The target is an ABC transporter substrate-binding protein, family 3, from Bacteriovorax sp. DB6_IX, possibly a single domain of it.

Target sequence: MIDFLNEVNHQTDLKFVYKVTPYPRLIESLKNDQVDIGILYPNSMAGIDKQKLFPTLGNQNYIISFKHKKLDLHLMPKTIGIIRGASYSNFVDDYPKKYKIPLKNYEIGIKMVKAKRLDYLMIPSTVLYSLCPMKVCGNSKLTFVEPVNEKKNWVHATKLAKPKILKKFRAAHDFVLKKQGYQHLHDLLNRK

Starting minibinder: NKAVAKERVKFKRLFRATEKSIKYLKSAPKAQRKALRAKIAKLQAKLKVSADRLRKLLQADDKAKQERGEIPGKNDGGGNQPIAIKVK

The two are predicted to dock like this:
């Protein structure tokens, strides 16, 4: 996403300053008009749906384990680690909150699932491939890796993002998306 | 997808029923515990079937979308981190 947005910024005469921001803080900033634009996975429980404008790049989401060889969430009290404030998949979103363990980051999540303090971890493809190349996280091999869904990030805007700015941002976004071959993923995730 | 929506409702109902029954077992009279464990086992079996079906339905829906286009490489950059943007 950062490399994509750097190229988007180069396509305009505007200076877009972007900052990686935790889900709870970005959601609050969008609600309170503290930023112009926010890019995140949609979360219907966060109260920002009316600010959602258009989809952008997404990920394949996975569930992983070091403890189990299959996905067996029906046997309570199995736990799944998720990034705090994130909405990855309807399947996991519907899992009871009591058994969803909020995490600060994926590195902590990997440590906890390796130590068998979590049964499962929800992780996007880009992070999985970075932290666990060939299903090995450091020196430990995963016992379970399974895709769950694909999810697009969505561009959200506040009242601070004036129509002219949004038009320029979207035009640059769509140009870079097409130019760099991202259009196939965008079309796949944006169908119907 | 209609099949996904239907199975989600079934899964949620079975999950809640199973959780309630397990909670009640902790305080149930001794005479009722054998029958209650049998009920829980039946609920867990139904829940497993529903969970497996829901997971497969979600995976099939995602696979159909992928078959209509190329899956992006490492640098598709969907990202795992939310991004705030300000205009100077």
């Amino acid at each position: 996403m950062i490399d994509f947005l750097n190229e988007v910024n180069h396509q305009t005469d505007l200076k877009f300053v972007y900052k990686v921001t935790p889900y709870p803080r970005l959601i609050e900033s969008l609600k309170n008009d503290q930023v112009d634009i926010g890019i995140l996975y949609p979360n219907s429980m966060a109260g920002i749906d009316k600010q959602k404008l258009f989809p952008t790049l997404g990920n394949q989401n996975y569930i992983i384990s070091f403890k189990h060889k299959k996905l067996d969430l029906h046997l309570m009290p199995k736990t799944i680690g998720i990034i705090r404030g994130a909405s990855y998949s309807n399947f996991v979103d519907d899992y009871p909150k009591k058994y969803k363990i909020p995490l600060k980051n994926y590195e902590i999540g990997i440590k906890m699932v390796k130590a068998k303090r979590l049964d499962y971890l929800m992780i996007p493809s880009t992070v999985l491939y970075s932290l666990c190349p060939m299903k090995v996280c450091g020196n430990s091999k995963l016992t379970f890796v399974e895709p769950v869904n694909e999810k697009k990030n969505w561009v959200h805007a506040t009242k601070l993002a004036k129509p002219k700015i949004l038009k320029k941002f979207r035009a640059a976004h769509d140009f870079v998306l097409k130019k760099q071959g991202y259009q196939h993923l965008h079309d796949l995730l944006n169908r119907k | 997808n209609k099949a996904v929506a239907k199975e989600r409702v079934k899964f949620k109902r079975l999950f809640r029923a199973t959780e309630k029954s397990i909670k009640y077992l902790k305080s149930a009279p001794k005479a009722q515990r054998k029958a209650l464990r049998a009920k829980i086992a039946k609920l867990q079996a139904k829940l497993k079937v529903s969970a497996d079906r829901l997971r497969k339905l979600l995976q099939a829906d995602d696979k159909a979308k992928q078959e209509r286009g190329e899956i992006p490489g490492k640098n598709d950059g969907g990202g795992n981190q939310p991004i705030a943007i300000k205009v100077k």

All structures and outcomes here are computed predictions, not measurements.

## Design 1

Q: Is the Pro82Phe version predicted to bind better than the starting minibinder?

A: Yes, far better, and it becomes the incumbent. The start has no reliable docked position. Phe82, in a binder loop, forms a backbone hydrogen bond with target Thr21 and rests against target Tyr23, Leu40 and Tyr41. Its ring probably suits this aromatic, hydrophobic patch, and it offers a backbone NH that proline lacks.

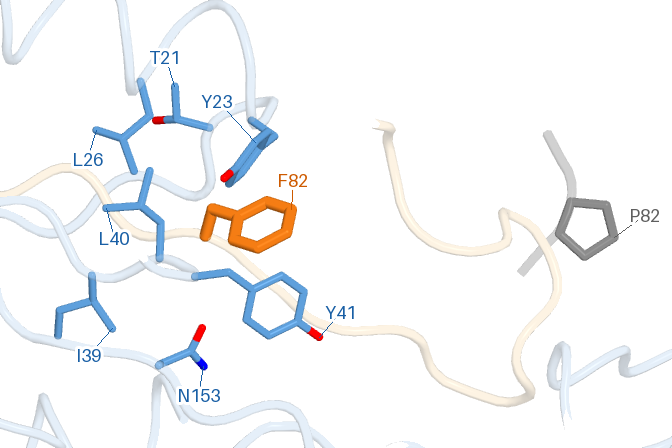
Pro82Phe near target Thr21, Tyr23, Leu40 and Tyr41, with the old side chain gray, the new one orange and target residues blue. Only one of the repeated predictions is pictured each time, with dashes for its possible hydrogen bonds; only those that persist from model to model count as bonds in the text.

## Design 2

Q: Is Leu54Val expected to bind better than the incumbent, worse, or the same?

A: Worse. In the binder's second helix, Leu54 reaches target Phe91 and Asp94, while valine reaches only Phe91. Shorter reach may be the cost, and new polar contacts elsewhere do not offset it.

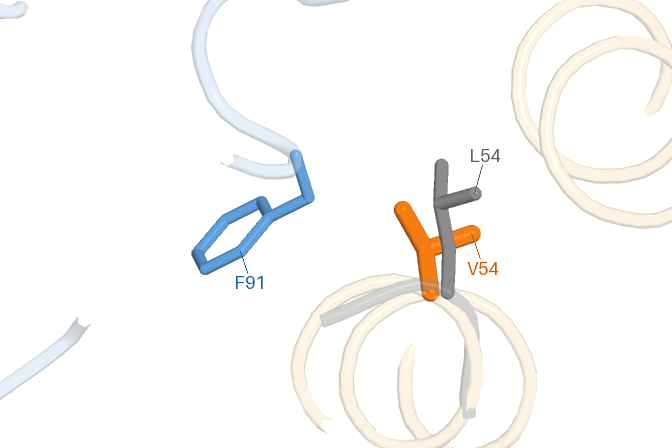
Leu54Val beside target Phe91.

## Design 3

Q: Does predicted binding survive Arg55Pro intact?

A: No, it weakens. Proline still lies against target Phe91 but gives up arginine's salt bridge to target Glu146. It probably also strains the second helix, and neighboring binder Leu54 loses target Asp94.

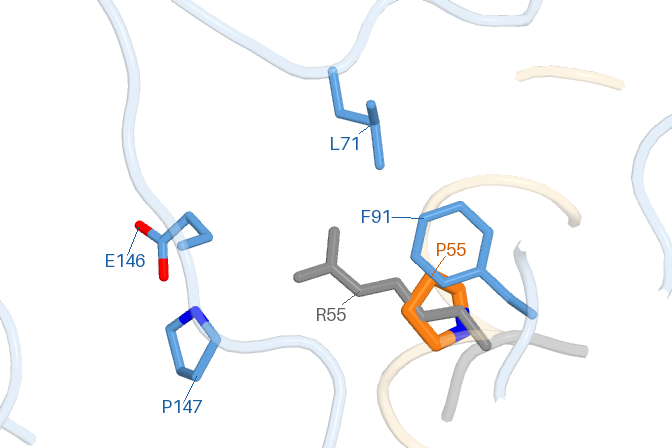
Arg55Pro with target Leu71, Phe91, Glu146 and Pro147.

## Design 4

Q: Does Gln44Phe make a better binder in the predictions?

A: No, a far poorer one. Gln44, in the second helix, sits against target Leu75, whereas the mutant has no dependable placement at all. The site may not accommodate a larger side chain, though there are no new contacts to confirm this.

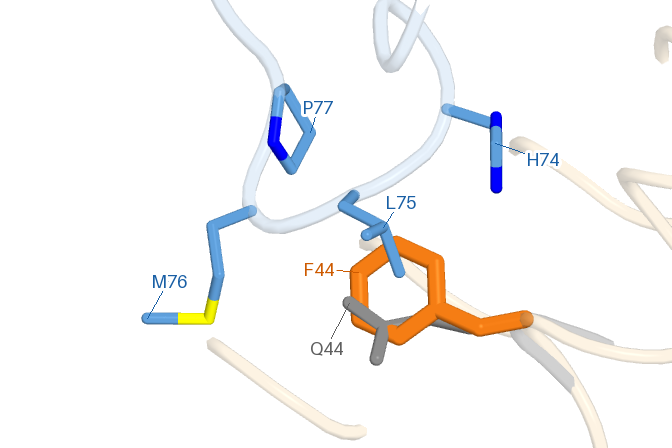
Gln44Phe, overlaid on the earlier pose, near target His74, Leu75, Met76 and Pro77.

## Design 5

Q: How does Glu67Asp compare in predicted binding: better, worse, or the same?

A: Better, and it becomes the incumbent. In the second helix, glutamate grazes target Asn43 and Met45, and aspartate only Asn43, which explains little. The benefit may be indirect: binder Gln59 and Asp62 gain hydrogen bonds to the target's Val148 backbone and Asn149, and binder Asn80 meets target Lys151.

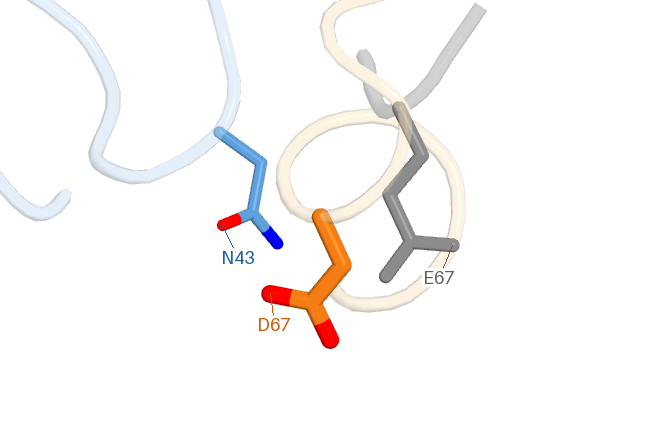
Glu67Asp beside target Asn43.

## Design 6

Q: Does modelled binding hold up under Arg8Lys?

A: No, it weakens. Both side chains extend from the binder's first helix to form a salt bridge with target Asp94, so local contacts do not explain the drop. Elsewhere some contacts appear, while binder Leu54, Gln66 and Asn80 lose packing.

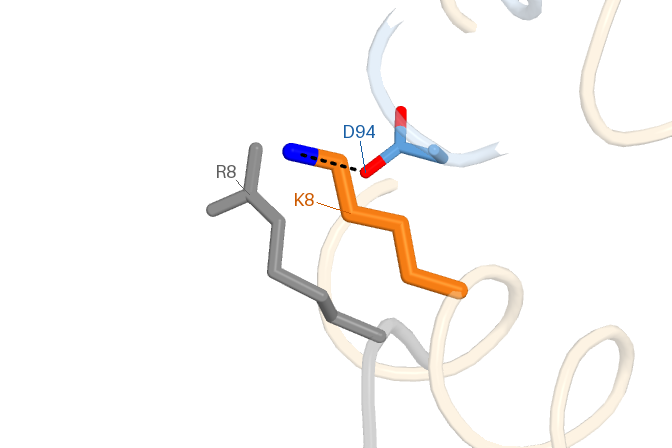
Arg8Lys beside target Asp94.

## Design 7

Q: Is Gln44Arg/Leu47Tyr/Arg55Tyr/Asn75His predicted to beat the incumbent?

A: No, it is far poorer. Arg44 loses glutamine's packing and backbone hydrogen bond at target Leu75. In the binder's loop, His75 loses asparagine's hydrogen bonds to the target's Arg84, Gly85 and Ser87 backbone. Tyr47 keeps target His74, and Tyr55 trades the salt bridge with target Glu146 for hydrogen bonds. The lost backbone bonds are plausible causes, but no mutation is isolated.

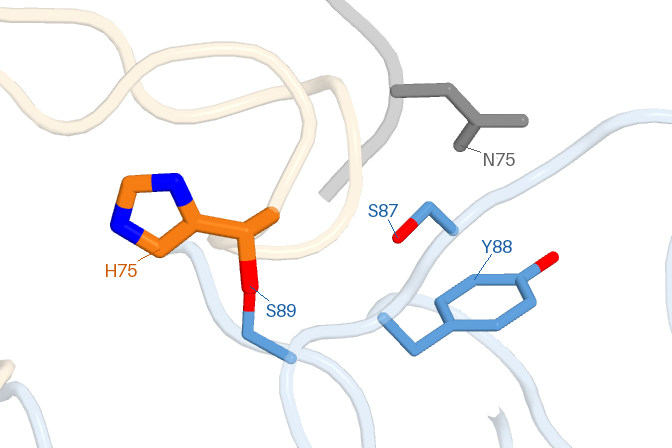
Asn75His near target Ser87, Tyr88 and Ser89.

## Design 8

Q: Is Asp76Gln computed to bind better, worse, or the same?

A: About the same, so the incumbent stays. In the loop, aspartate only brushes target Ser87 and Tyr88, while glutamine hydrogen-bonds to the Ser87 backbone. Gains and losses of packing elsewhere may leave the balance unchanged.

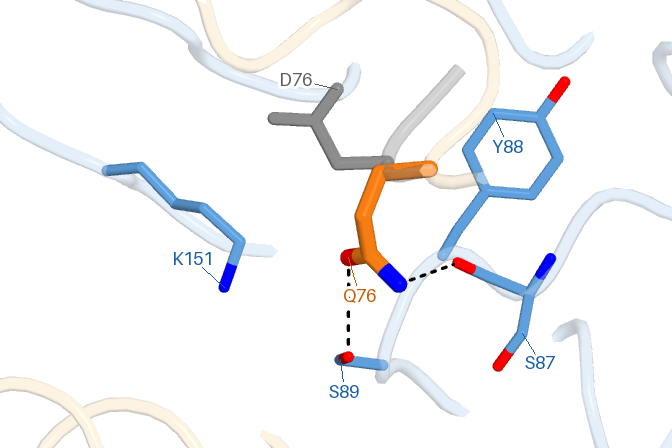
Asp76Gln with target Ser87, Tyr88, Ser89 and Lys151.

## Design 9

Q: Is binding expected to come through Asp62Gln intact?

A: No, it weakens greatly. From the second helix, Asp62 hydrogen-bonds to target Asn149 and forms a salt bridge with target Lys151. Neutral glutamine makes neither bond, suggesting that this spot needs the short, negatively charged side chain.

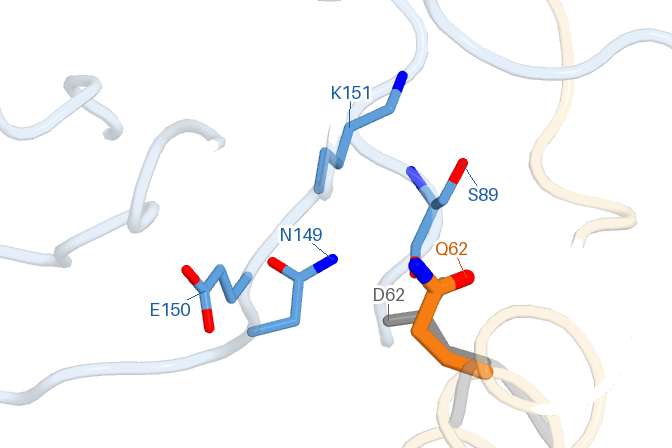
Asp62Gln near target Ser89, Asn149, Glu150 and Lys151.

## Design 10

Q: Is the Phe11Leu/Arg55Asn/Asp62Ala/Lys86Tyr version a better binder by prediction?

A: No, it is poorer. Ala62 loses both of aspartate's bonds, a likely contributor given design 9. Asn55 exchanges the salt bridge to target Glu146 for hydrogen bonds with target Asn90 and Phe91. Position 11 remains marginal, and Tyr86, in the binder's strand, keeps lysine's contacts with target Val17 and Val35. Their separate effects are unknown.

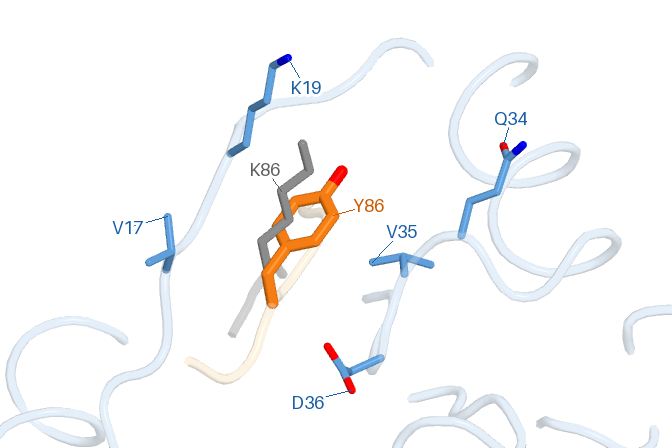
Lys86Tyr near target Val17, Lys19 and Val35.

## Design 11

Q: Where does Ile22Thr/Gln66His/Pro72Ala/Ala84Val stand in predicted binding?

A: It is far worse. Val84 adds packing on target Lys19, Thr21, Leu26 and Val35, and Ala72 on target Asn43. However, Thr22 loses isoleucine's light contact, His66 drops the hydrogen bond to the target's Glu150 backbone, and binder Asp62 loses its salt bridge. That last loss may outweigh the extra packing, but it cannot be traced to one mutation.

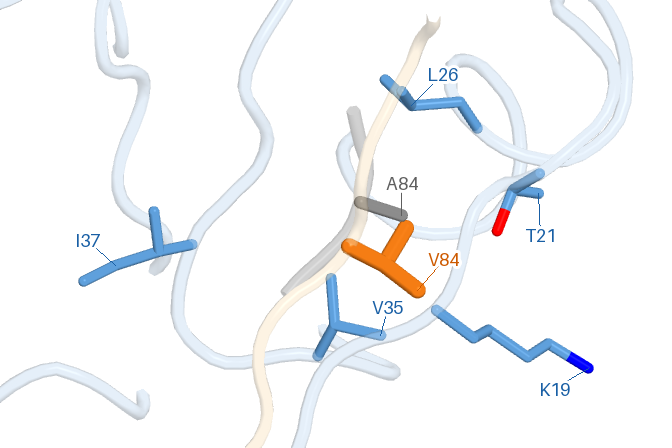
Ala84Val with target Lys19, Thr21, Leu26 and Val35.

## Design 12

Q: Does computed binding withstand Lys48Arg/Gln66Asn/Phe82Ser/Val87Lys?

A: No, it falls sharply. Ser82 keeps the backbone bond to target Thr21 and contact with Tyr23, but misses target Leu40 and Tyr41. Arg48 brings positive charge near target Lys70, Asn66 loses target Tyr41, and Lys87 loses packing on target Asp36. Removing the ring is a reasonable suspect, though untested alone.

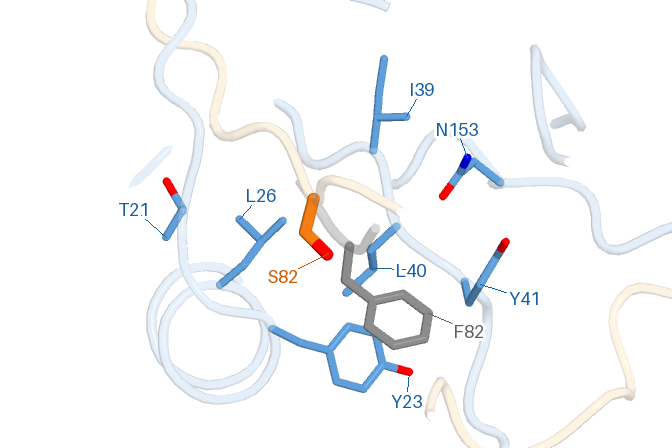
Phe82Ser with target Thr21, Tyr23, Leu40 and Tyr41.

## Design 13

Q: Is Leu54Phe/Gln66Asp/Pro72Asp/Asp76Gln expected to bind better than the incumbent?

A: Yes, and it takes over as incumbent. Asp66 gains a salt bridge to target Lys152, as does binder Asp67, although Asp66 also lies near the like-charged target Glu150. Phe54 keeps target Asp94, and position 72 remains peripheral. Gln76 now rests on target Tyr41 and hydrogen-bonds to target Ser89. Charge pairing may help, but the credit belongs to the set, and Asp76Gln alone was neutral.

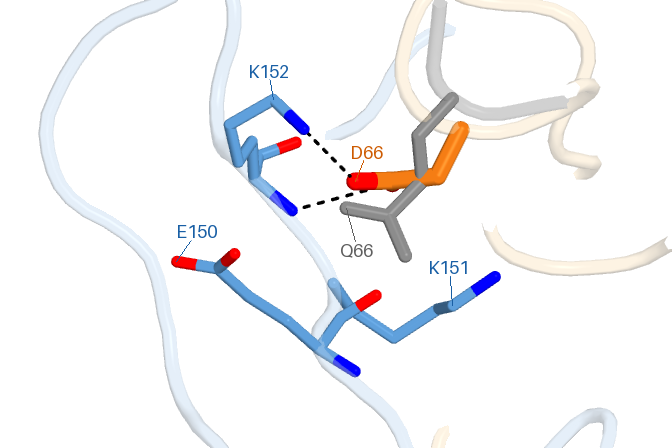
Gln66Asp near target Glu150, Lys151 and Lys152.

## Design 14

Q: Does Leu47Ile/Asn75Glu/Gln81Ile/Ile85Ser leave predicted binding better, worse, or the same?

A: Far worse. In the binder's strand, Ile85 nestles among target Phe16, Tyr18, Ile37, Ile39 and Phe169, and pairs backbones with target Asp36 and Ile37. Small, polar serine loses that packing and pairing. Glu75 keeps no stable contact, while Ile47 and Ile81 only skim target His74 and Val20, respectively. Emptying the hydrophobic site probably matters, but all four may contribute.

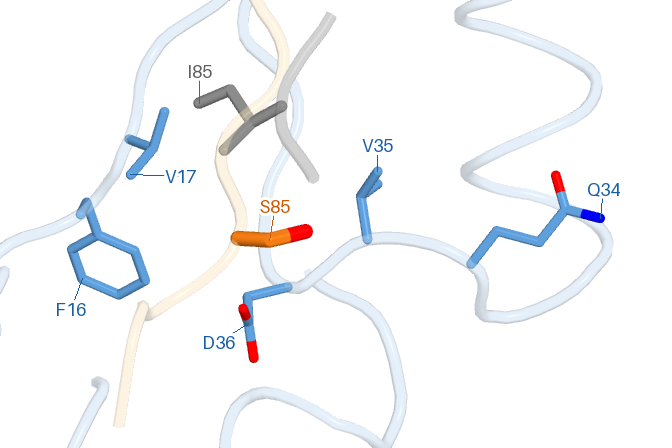
Ile85Ser near target Phe16, Val17, Val35 and Asp36.

## Design 15

Q: Does modelled binding survive Ile85Met?

A: Yes, essentially intact, and the incumbent stays. Methionine keeps isoleucine's hydrophobic partners and backbone bonds, though binder Ile83 and Val87 lose some packing. The site seems to accept either sizeable nonpolar side chain.

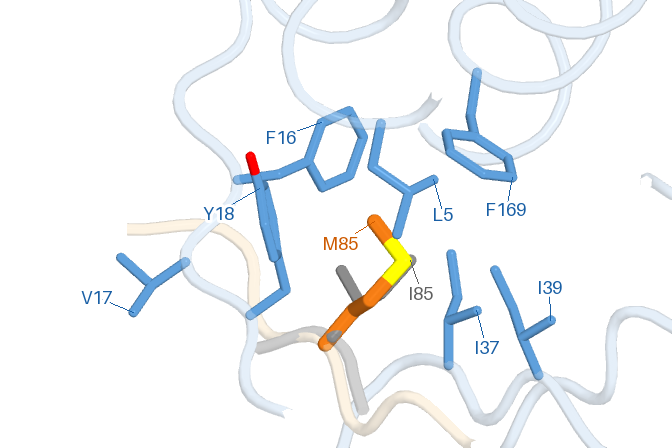
Ile85Met among target Phe16, Tyr18, Ile37, Ile39 and Phe169.

## What the predictions favor

The best overall is design 13, carrying Leu54Phe/Gln66Asp/Glu67Asp/Pro72Asp/Asp76Gln/Pro82Phe. It is predicted to bind far better than the start.

Final sequence: NKAVAKERVKFKRLFRATEKSIKYLKSAPKAQRKALRAKIAKLQAKLKVSADRFRKLLQADDKAKDDRGEIDGKNQGGGNQFIAIKVK

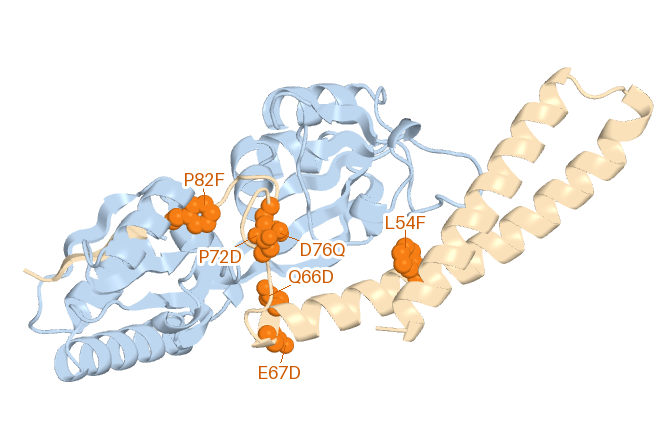
The final complex, with the target pale blue, the binder pale orange and side chains that differ from the start as orange spheres.

The predictions favor an aromatic ring at binder position 82, against target Tyr23, Leu40 and Tyr41. Next comes a strand pairing with the target's backbone, with hydrophobic side chains at 83, 85 and 87. Isoleucine and methionine both serve at 85.

In the second helix, they favor aspartate at 62 for target Asn149 and Lys151, and aspartate at 67. Aspartate at 66, facing target Lys152, has support only in combination. Gln44 and loop residue Asn75 supply hydrogen bonds to the target's backbone. Around target Phe91 and Asp94, the preference is for leucine or phenylalanine at binder 54 and arginine at 55 and 8.

The predictions argue against proline at binder 55 or 82, valine at 54, phenylalanine at 44, lysine at 8 and removing the charge at 62. Serine at 82 or 85 and replacements for Asn75 also look risky, though these appear only in combinations.